# Mutating a nanobody against DNA protection during starvation protein

An arginine on a loop marked one side of the binding site on DNA protection during starvation protein, beside a helix bearing both acidic and basic side chains.

Target sequence: MSSETVIDLLRKAYADEIETVMNYQTNAIVLDGVRAEEIKESLQADIQEELGHAEQLGNRLKQLDSRPPSSADFVARQDSLQPPEDSTDVLSVIRGVLDAEEDAIDTYRSLIDAAEAADDPVTEDLAVTILADEEAHRTEFRGFEKEYQTD

Starting nanobody: EVQLLESGGGEVQPGGSLRLSCAASGFISKFEALSWYRQAPGKQREWVSTISQYGTTFYAESVKGRFTISRDNAKNTLYLQMSSLRAEDTAVYYCAAPKKYLLPEGLRKPEGWDYWGQGTLVTVKP

A model of the two together, with the target as the first chain:
């Protein structure tokens, strides 16, 4: 794998993190009902972590003499994270988050492989660190899913 | 449905230049990557270049430094600027686009691309 592949995956990961911030914020605002409160709080907390990830990825791109994509390069891809028509449909938001977490995990695993192939241990270490956060988020939301689908 | 149409092919002397264009019926900005491939007579289709939605460019070693891939989302067109052309560059050139995200490893393989144009012939005279 080439250094161009590392750059492209860093750009993709950055764009995905920023799109996630937008969609988590929208869902945290749109959801209604007492049963949504823990999910809204979790989404709000996750937004700060995702912004931190985006900053680290963007700074790494700059270190590699590149830059993160701007809005002109952005294309929305997170269909599963769009808010439900029924603002009380908390379960669909939980499932959308799980889908987005799986996609993020796949991206960071690909970035790890690309960084390894390019002899880029700094990017590899960053991707492993963020991957751990994404797997923790997945575990958290799997727990939410179990509770909501039994009700 | 996406339709792709290449143009700009023709005959050129060794060392010459051509610019290929690929027009799309849908928005090229929605594709995660766009590629040029080529096929010389009697040979397999060969990857030439890819540009990702984020502007990252990839080139086959045989064309690196001589060819430049670009896209203009406002004109909805993919380009391949070819310079320092050689006899071995003679081929039918195809543009290609995928339905879904392609992992970086798959960007170089023809089976990962879903939409193809009809091709435009480039002939570099002996």
């Amino acid at each position: 794998m080439s250094s161009e592949t590392v750059i492209d995956l860093l750009r993709k990961a950055y764009a995905d993190e920023i799109e996630t911030v937008m969609n988590y914020q929208t869902n945290a605002i749109v959801l209604d009902g007492v049963r949504a409160e823990e999910i809204k709080e979790s989404l709000q907390a996750d937004i700060q972590e995702e912004l931190g990830h985006a900053e680290q990825l963007g700074n790494r791109l700059k270190q590699l003499d590149s830059r993160p994509p701007s809005s002109a390069d952005f294309v929305a891809r997170q269909d599963s994270l769009q808010p439900p028509e029924d603002s009380t449909d908390v379960l669909s938001v939980i499932r959308g988050v799980l889908d987005a977490e799986e996609d993020a995990i796949d991206t960071y695993r690909s970035l790890i492989d690309a960084a390894e192939a390019a002899d880029d241990p700094v990017t590899e270490d960053l991707a492993v660190t963020i991957l751990a956060d994404e797997e923790a988020h997945r575990t958290e939301f799997r727990g939410f899913e179990k509770e909501y689908q039994t009700d | 449905e996406v339709q792709l149409l290449e143009s700009g092919g023709g005959e050129v002397q060794p060392g010459g230049s051509l610019r290929l264009s690929c027009a799309a019926s849908g928005f090229i900005s929605k594709f995660e990557a766009l590629s040029w491939y080529r096929q010389a007579p009697g040979k397999q289709r060969e990857w030439v270049s890819t540009i990702s939605q984020y502007g990252t460019t990839f080139y086959a070693e045989s064309v690196k430094g001589r060819f430049t891939i670009s896209r203009d989302n406002a004109k909805n067109t993919l380009y391949l600027q070819m310079s320092s052309l050689r006899a071995e560059d003679t081929a039918v050139y195809y543009c290609a686009a995928p339905k879904k995200y392609l992992l970086p490893e798959g960007l170089r393989k023809p089976e990962g691309w879903d939409y193809w144009g009809q091709g435009t012939l480039v002939t570099v005279k002996p």

Every structure and every effect on binding described here was computed rather than measured.

That arginine, the target's Arg77, formed a salt bridge with the nanobody's Glu32 in CDR1. In CDR2, Ser52 and Thr56 hydrogen-bonded to target Asp8, while Tyr54 lay against target Arg11, Lys12, Ala15 and Pro69. CDR3 added Tyr101 and Pro104. Each nanobody mutant was made from, and compared with, the best design so far, called the working design.

## Glutamate at 54

With glutamate in place of Tyr54, predicted affinity fell sharply. No reliable pose emerged. Although the target's Arg11 and Lys12 offered positive charge, a short carboxylate probably could not replace a ring lying along their side chains.

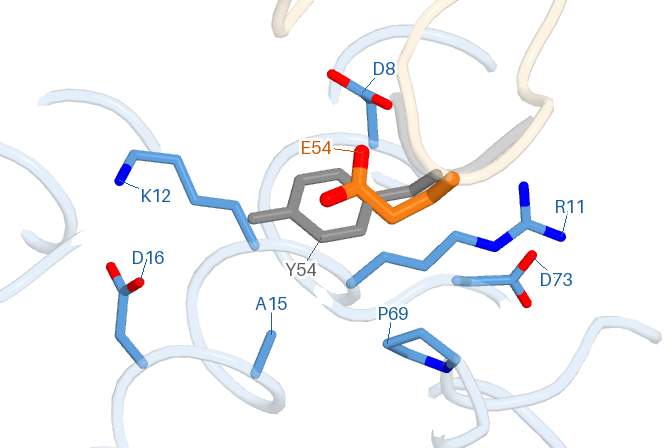
Glutamate (orange) in place of Tyr54 (gray), overlaid on the earlier pose, with target residues including Arg11, Lys12 and Pro69 in blue. Dashes in these pictures mark polar contacts in a single prediction; the text goes by what most predictions agree on, which may be fewer bonds.

## Glutamate at 54, tryptophan at 58

Glutamate in place of Tyr54 with tryptophan in place of Phe58 scored far below the working design. The complex was again uncertain. Phe58 had rested on target Glu4, Thr5 and Asp8, and enlarging it did not rescue the glutamate mutant.

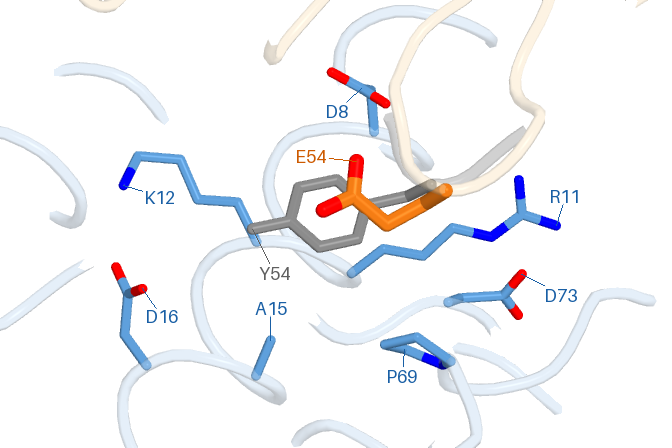
Glutamate in place of Tyr54, overlaid on the earlier pose near target Arg11, Lys12 and Pro69.

## Isoleucine at 53, arginine at 55

Isoleucine in place of Gln53 and arginine in place of Gly55 left predicted binding essentially unchanged. Position 53 traded a hydrogen bond with target Arg77 for nonpolar contact with Val75, and the new arginine paired with target Asp73. Phe58 left target Asp8, so gains and losses may have cancelled.

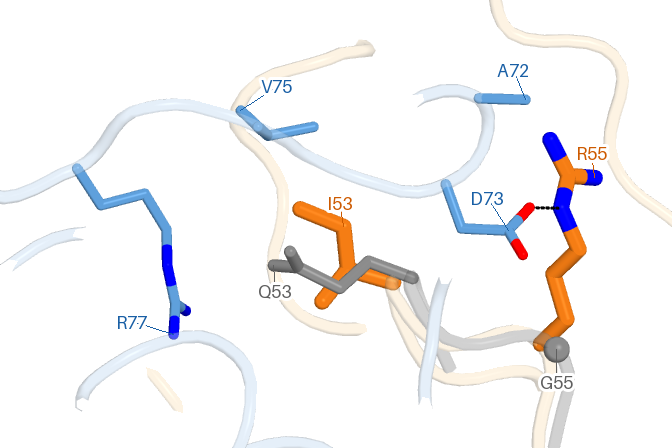
Isoleucine and arginine in place of Gln53 and Gly55, with target Asp73, Val75 and Arg77.

## Phenylalanine at 54, asparagine at 105

Predicted affinity held about level with phenylalanine in place of Tyr54 and asparagine in place of Glu105. The ring still met target Arg11, Lys12 and Pro69, suggesting that its hydroxyl was dispensable. Glu105, in CDR3, had only grazed the target. Meanwhile, Glu32 switched its salt bridge from target Arg77 to Lys12.

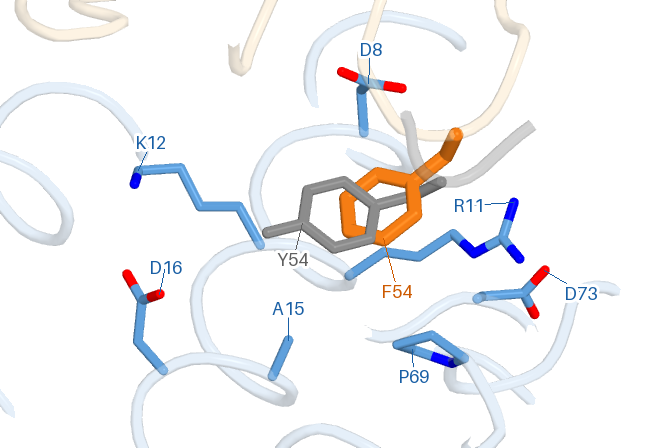
Phenylalanine in place of Tyr54, with target Arg11, Lys12 and Pro69.

## Aspartate at 32, phenylalanine at 54, tyrosine at 113

A mutant with aspartate in place of Glu32, phenylalanine in place of Tyr54 and tyrosine in place of Trp113 scored about the same as the working design. The shorter acid still reached target Arg77, and position 113 stayed off the interface. Leu103 gained contact with target Asp106 and Ser110, while Thr56 and Phe58 lost contacts on the target's first helix.

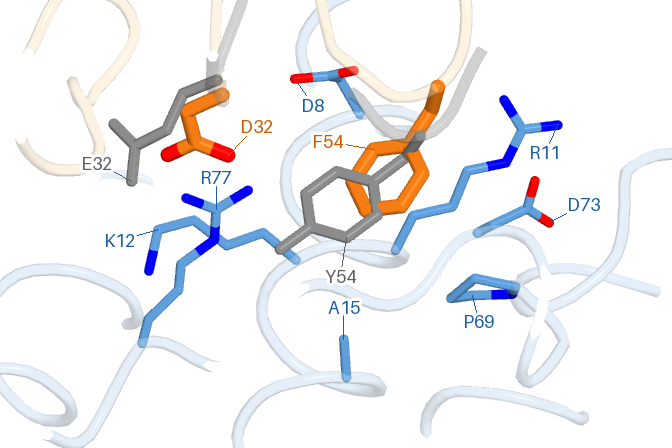
Phenylalanine and aspartate in place of Tyr54 and Glu32, with target Arg11, Lys12 and Arg77.

## Aspartate at 32

On its own, aspartate in place of Glu32 reduced predicted binding. No dependable pose was available to explain this. Shorter reach toward target Arg77 could be only part of the reason, since the preceding mutant had kept that salt bridge.

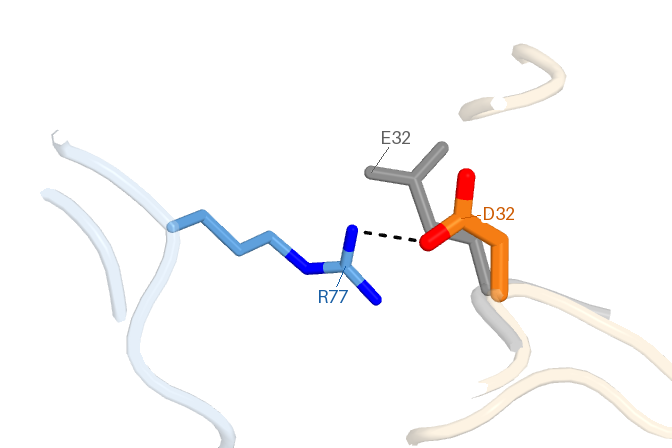
Aspartate in place of Glu32, with target Arg77.

## Tyrosine at 32, arginine at 54

Predicted affinity decreased steeply with tyrosine in place of Glu32 and arginine in place of Tyr54. The nanobody could not be placed with confidence. Removing the acidic partner of target Arg77 could have been responsible, as could exchanging a ring for positive charge beside target Arg11 and Lys12.

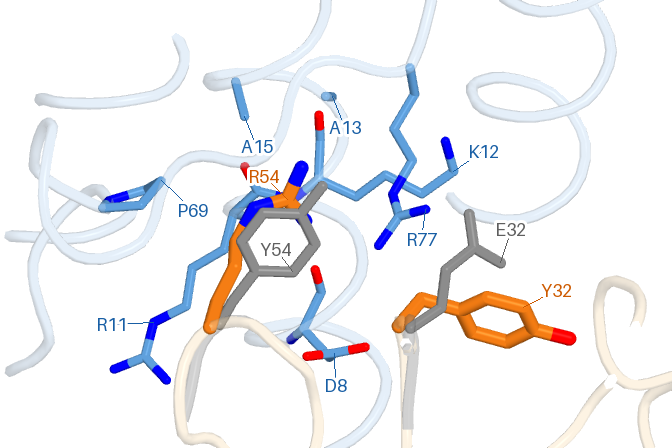
Arginine and tyrosine in place of Tyr54 and Glu32, overlaid on the earlier pose near target Arg11, Lys12 and Arg77.

## Aspartate at 32, methionine at 33

Aspartate in place of Glu32 with methionine in place of Ala33 scored far above the working design, and both mutations were carried forward. Asp32 now bridged the target's Lys12 and Arg77, linking helix and loop. Ser29 met target Val75, and Lys30 and Lys100 paired with target Asp79 and Asp106, respectively, although Thr56 and Phe58 lost some contacts.

Because aspartate alone had scored lower, methionine made the difference in this pairing. It had no lasting target contact, so it may have acted by repositioning CDR1.

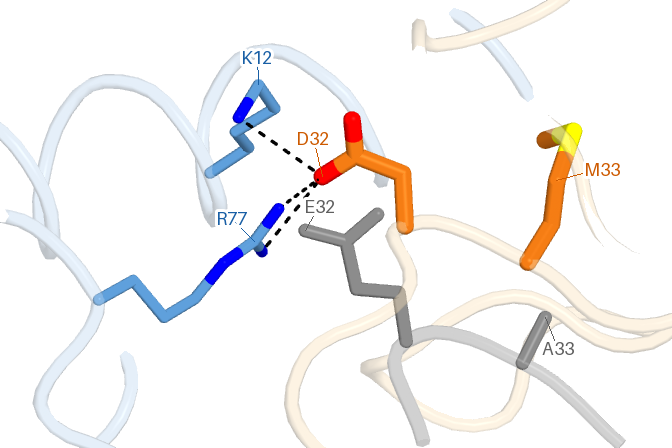
Aspartate and methionine in place of Glu32 and Ala33, with target Lys12 and Arg77.

## Isoleucine at 56, leucine at 58, phenylalanine at 103

With isoleucine in place of Thr56, leucine in place of Phe58 and phenylalanine in place of Leu103, predicted binding was greatly reduced. Position 103 extended its contact from target Ser110 to Thr5, Asp113 and Ala114, and position 58 still touched target Met1. Isoleucine, however, covered target Asp8 without threonine's hydrogen bond. Depriving that charge of a partner was a plausible cost, though no mutation was tested separately.

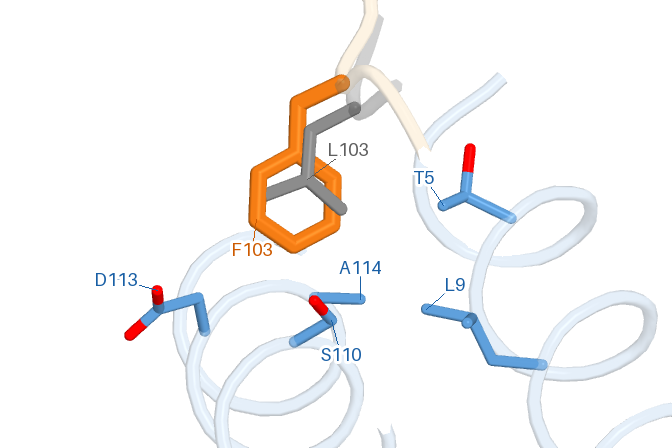
Phenylalanine in place of Leu103, with target Thr5, Ser110, Asp113 and Ala114.

## Arginine at 101

Arginine in place of Tyr101 made predicted affinity fall markedly. The tyrosine had lain against target Asp8 and Leu9 while hydrogen-bonding to Asp8. Arginine formed a salt bridge with that aspartate but left Leu9 and lay against the like-charged target Lys12. CDR1 also lost contacts, including Lys30's pairing with target Asp79. The new charge pair apparently could not make up for these changes.

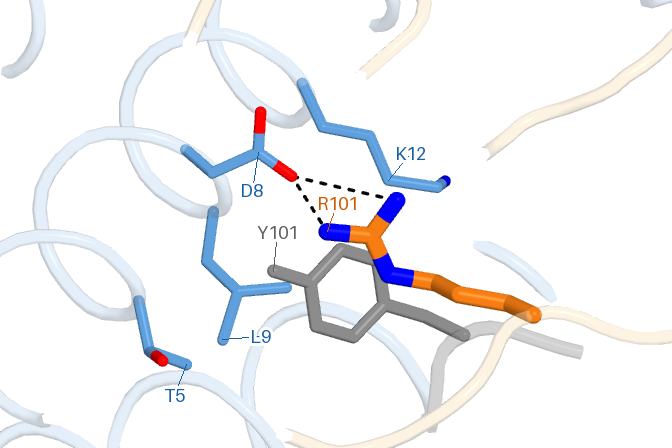
Arginine in place of Tyr101, with target Asp8, Leu9 and Lys12.

## Methionine at 53

Predicted affinity rose with methionine in place of Gln53, and this mutant became the working design. Glutamine had by now only brushed target Val75 and Arg77, whereas methionine settled against Val75, probably a better match for a flexible, nonpolar chain. Neighbouring Tyr54 left target Pro69, gaining contact with Asp8 and a hydrogen bond to Arg77.

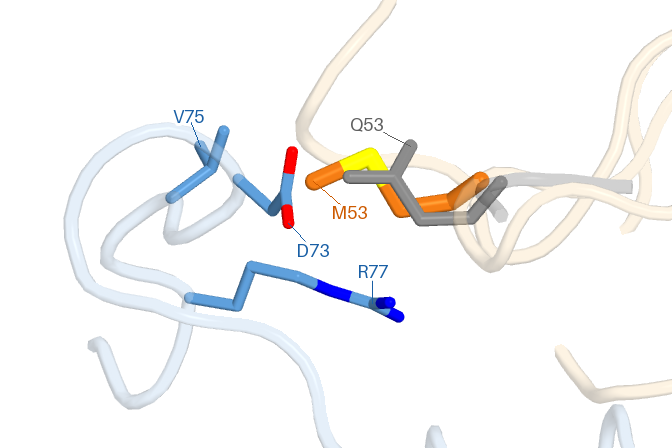
Methionine in place of Gln53, with target Asp73, Val75 and Arg77.

## Glutamine at 32, isoleucine at 52

Glutamine in place of Asp32 with isoleucine in place of Ser52 scored far below the working design. The neutral amide still touched target Lys12 but lacked the salt bridges to it and Arg77. Isoleucine met target Asp8 without serine's hydrogen bond. Either loss of polar pairing could have accounted for the drop.

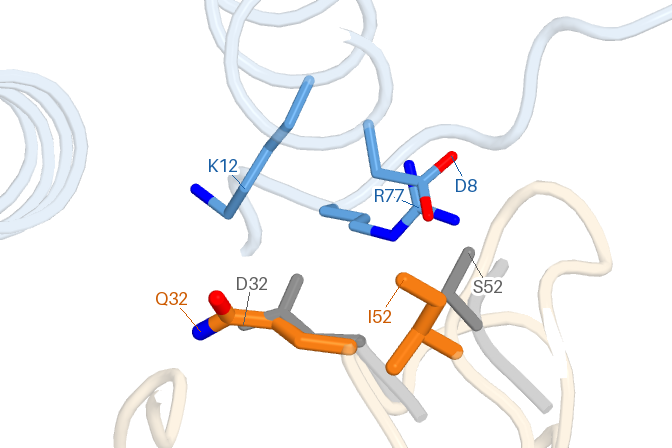
Glutamine and isoleucine in place of Asp32 and Ser52, with target Asp8, Lys12 and Arg77.

## Asparagine at 32 and 55

With asparagine in place of both Asp32 and Gly55, predicted affinity decreased sharply. Asn55 hydrogen-bonded to target Asp73, but Asn32 lost hold of the target and the pose shifted. Asparagine is close to aspartate in size, which suggested that charge mattered at 32, although the glycine's replacement may have contributed.

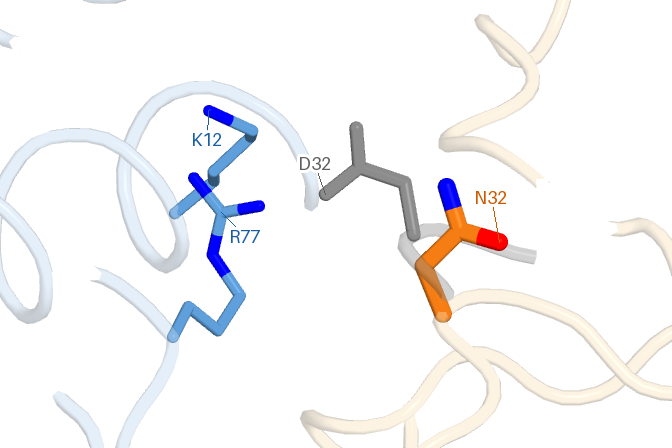
Asparagine in place of Asp32, with target Lys12 and Arg77.

## Leucine at 28, phenylalanine at 54, alanine at 98

Leucine in place of Ile28, phenylalanine in place of Tyr54 and alanine in place of Pro98 improved predicted binding, and all three entered the working design. Position 54 gave up hydrogen bonds to target Arg11 and Arg77 but regained Pro69, while Met53 moved from target Val75 to Lys12. Positions 28 and 98 made no persistent target contact and may have influenced loop shape. No single mutation could be credited.

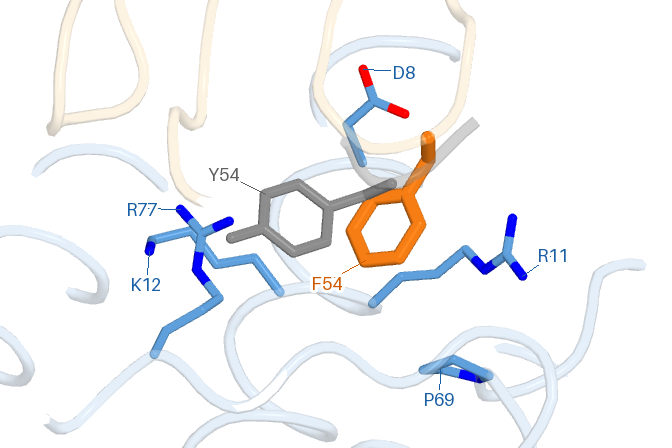
Phenylalanine in place of Tyr54, with target Asp8, Arg11, Lys12 and Pro69.

## Aspartate at 55, asparagine at 105, serine at 108

Aspartate in place of Gly55, asparagine in place of Glu105 and serine in place of Arg108 left predicted affinity much as it was. None of these positions engaged the target consistently before or after, which probably explained their tolerance of altered charge.

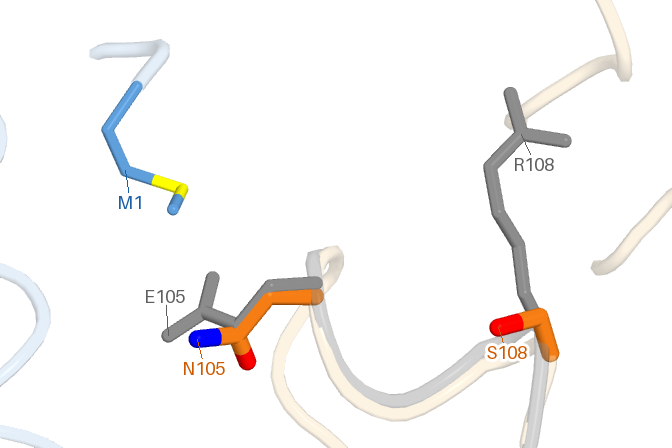
Asparagine and serine in place of Glu105 and Arg108, with target Met1.

## Glutamate at 106, arginine at 109, leucine at 112

With glutamate in place of Gly106, arginine in place of Lys109 and leucine in place of Gly112, the mutant scored about level with the working design and was not kept. These CDR3 positions stayed off the interface. Elsewhere, Leu103 reached target Ser110 and Asp113, while Phe54 lost target Pro69.

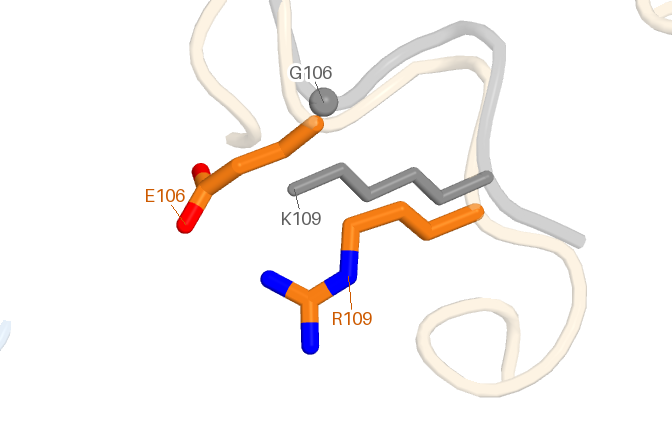
Glutamate and arginine in place of Gly106 and Lys109, with no target residue near enough to draw.

## The resulting design

The best design carried Leu28, Asp32, Met33, Met53, Phe54 and Ala98. It scored far above the starting nanobody, and its interface was predicted with confidence.

Final sequence: EVQLLESGGGEVQPGGSLRLSCAASGFLSKFDMLSWYRQAPGKQREWVSTISMFGTTFYAESVKGRFTISRDNAKNTLYLQMSSLRAEDTAVYYCAAAKKYLLPEGLRKPEGWDYWGQGTLVTVKP

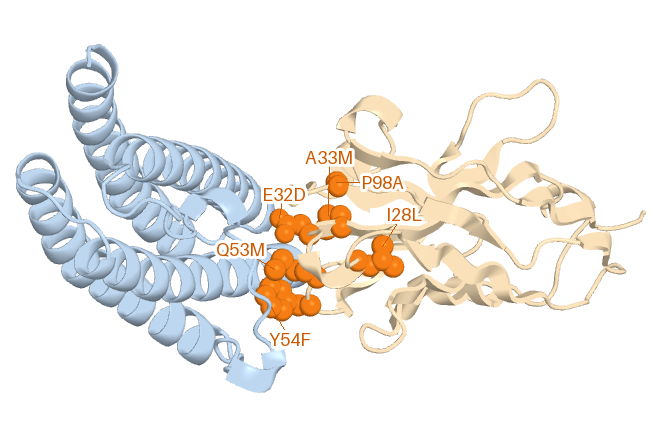
The whole final complex, with the target pale blue, the nanobody pale orange and the mutated side chains as orange spheres.

## What the predictions favored

The predictions favored an acid at binder position 32 between target Lys12 and Arg77, specifically aspartate accompanied by Met33. Nearby, Ser29 and Lys30 held the target's loop through backbone hydrogen bonds to Arg77. Methionine suited position 53, and an aromatic ring, with or without a hydroxyl, suited position 54 against target Arg11 and Lys12. Target Asp8 was best served by hydrogen bonds from Ser52, Thr56 and Tyr101, while Lys30 and Lys100 supplied salt bridges to target Asp79 and Asp106.

The changes to avoid were charge at 54 and arginine at 101. Neutral residues at 32 and isoleucine at 52 or 56 also looked unfavorable, though they appeared only alongside other mutations. Position 55 and the noncontacting CDR3 positions from 105 onward tolerated several substitutions without predicted gain.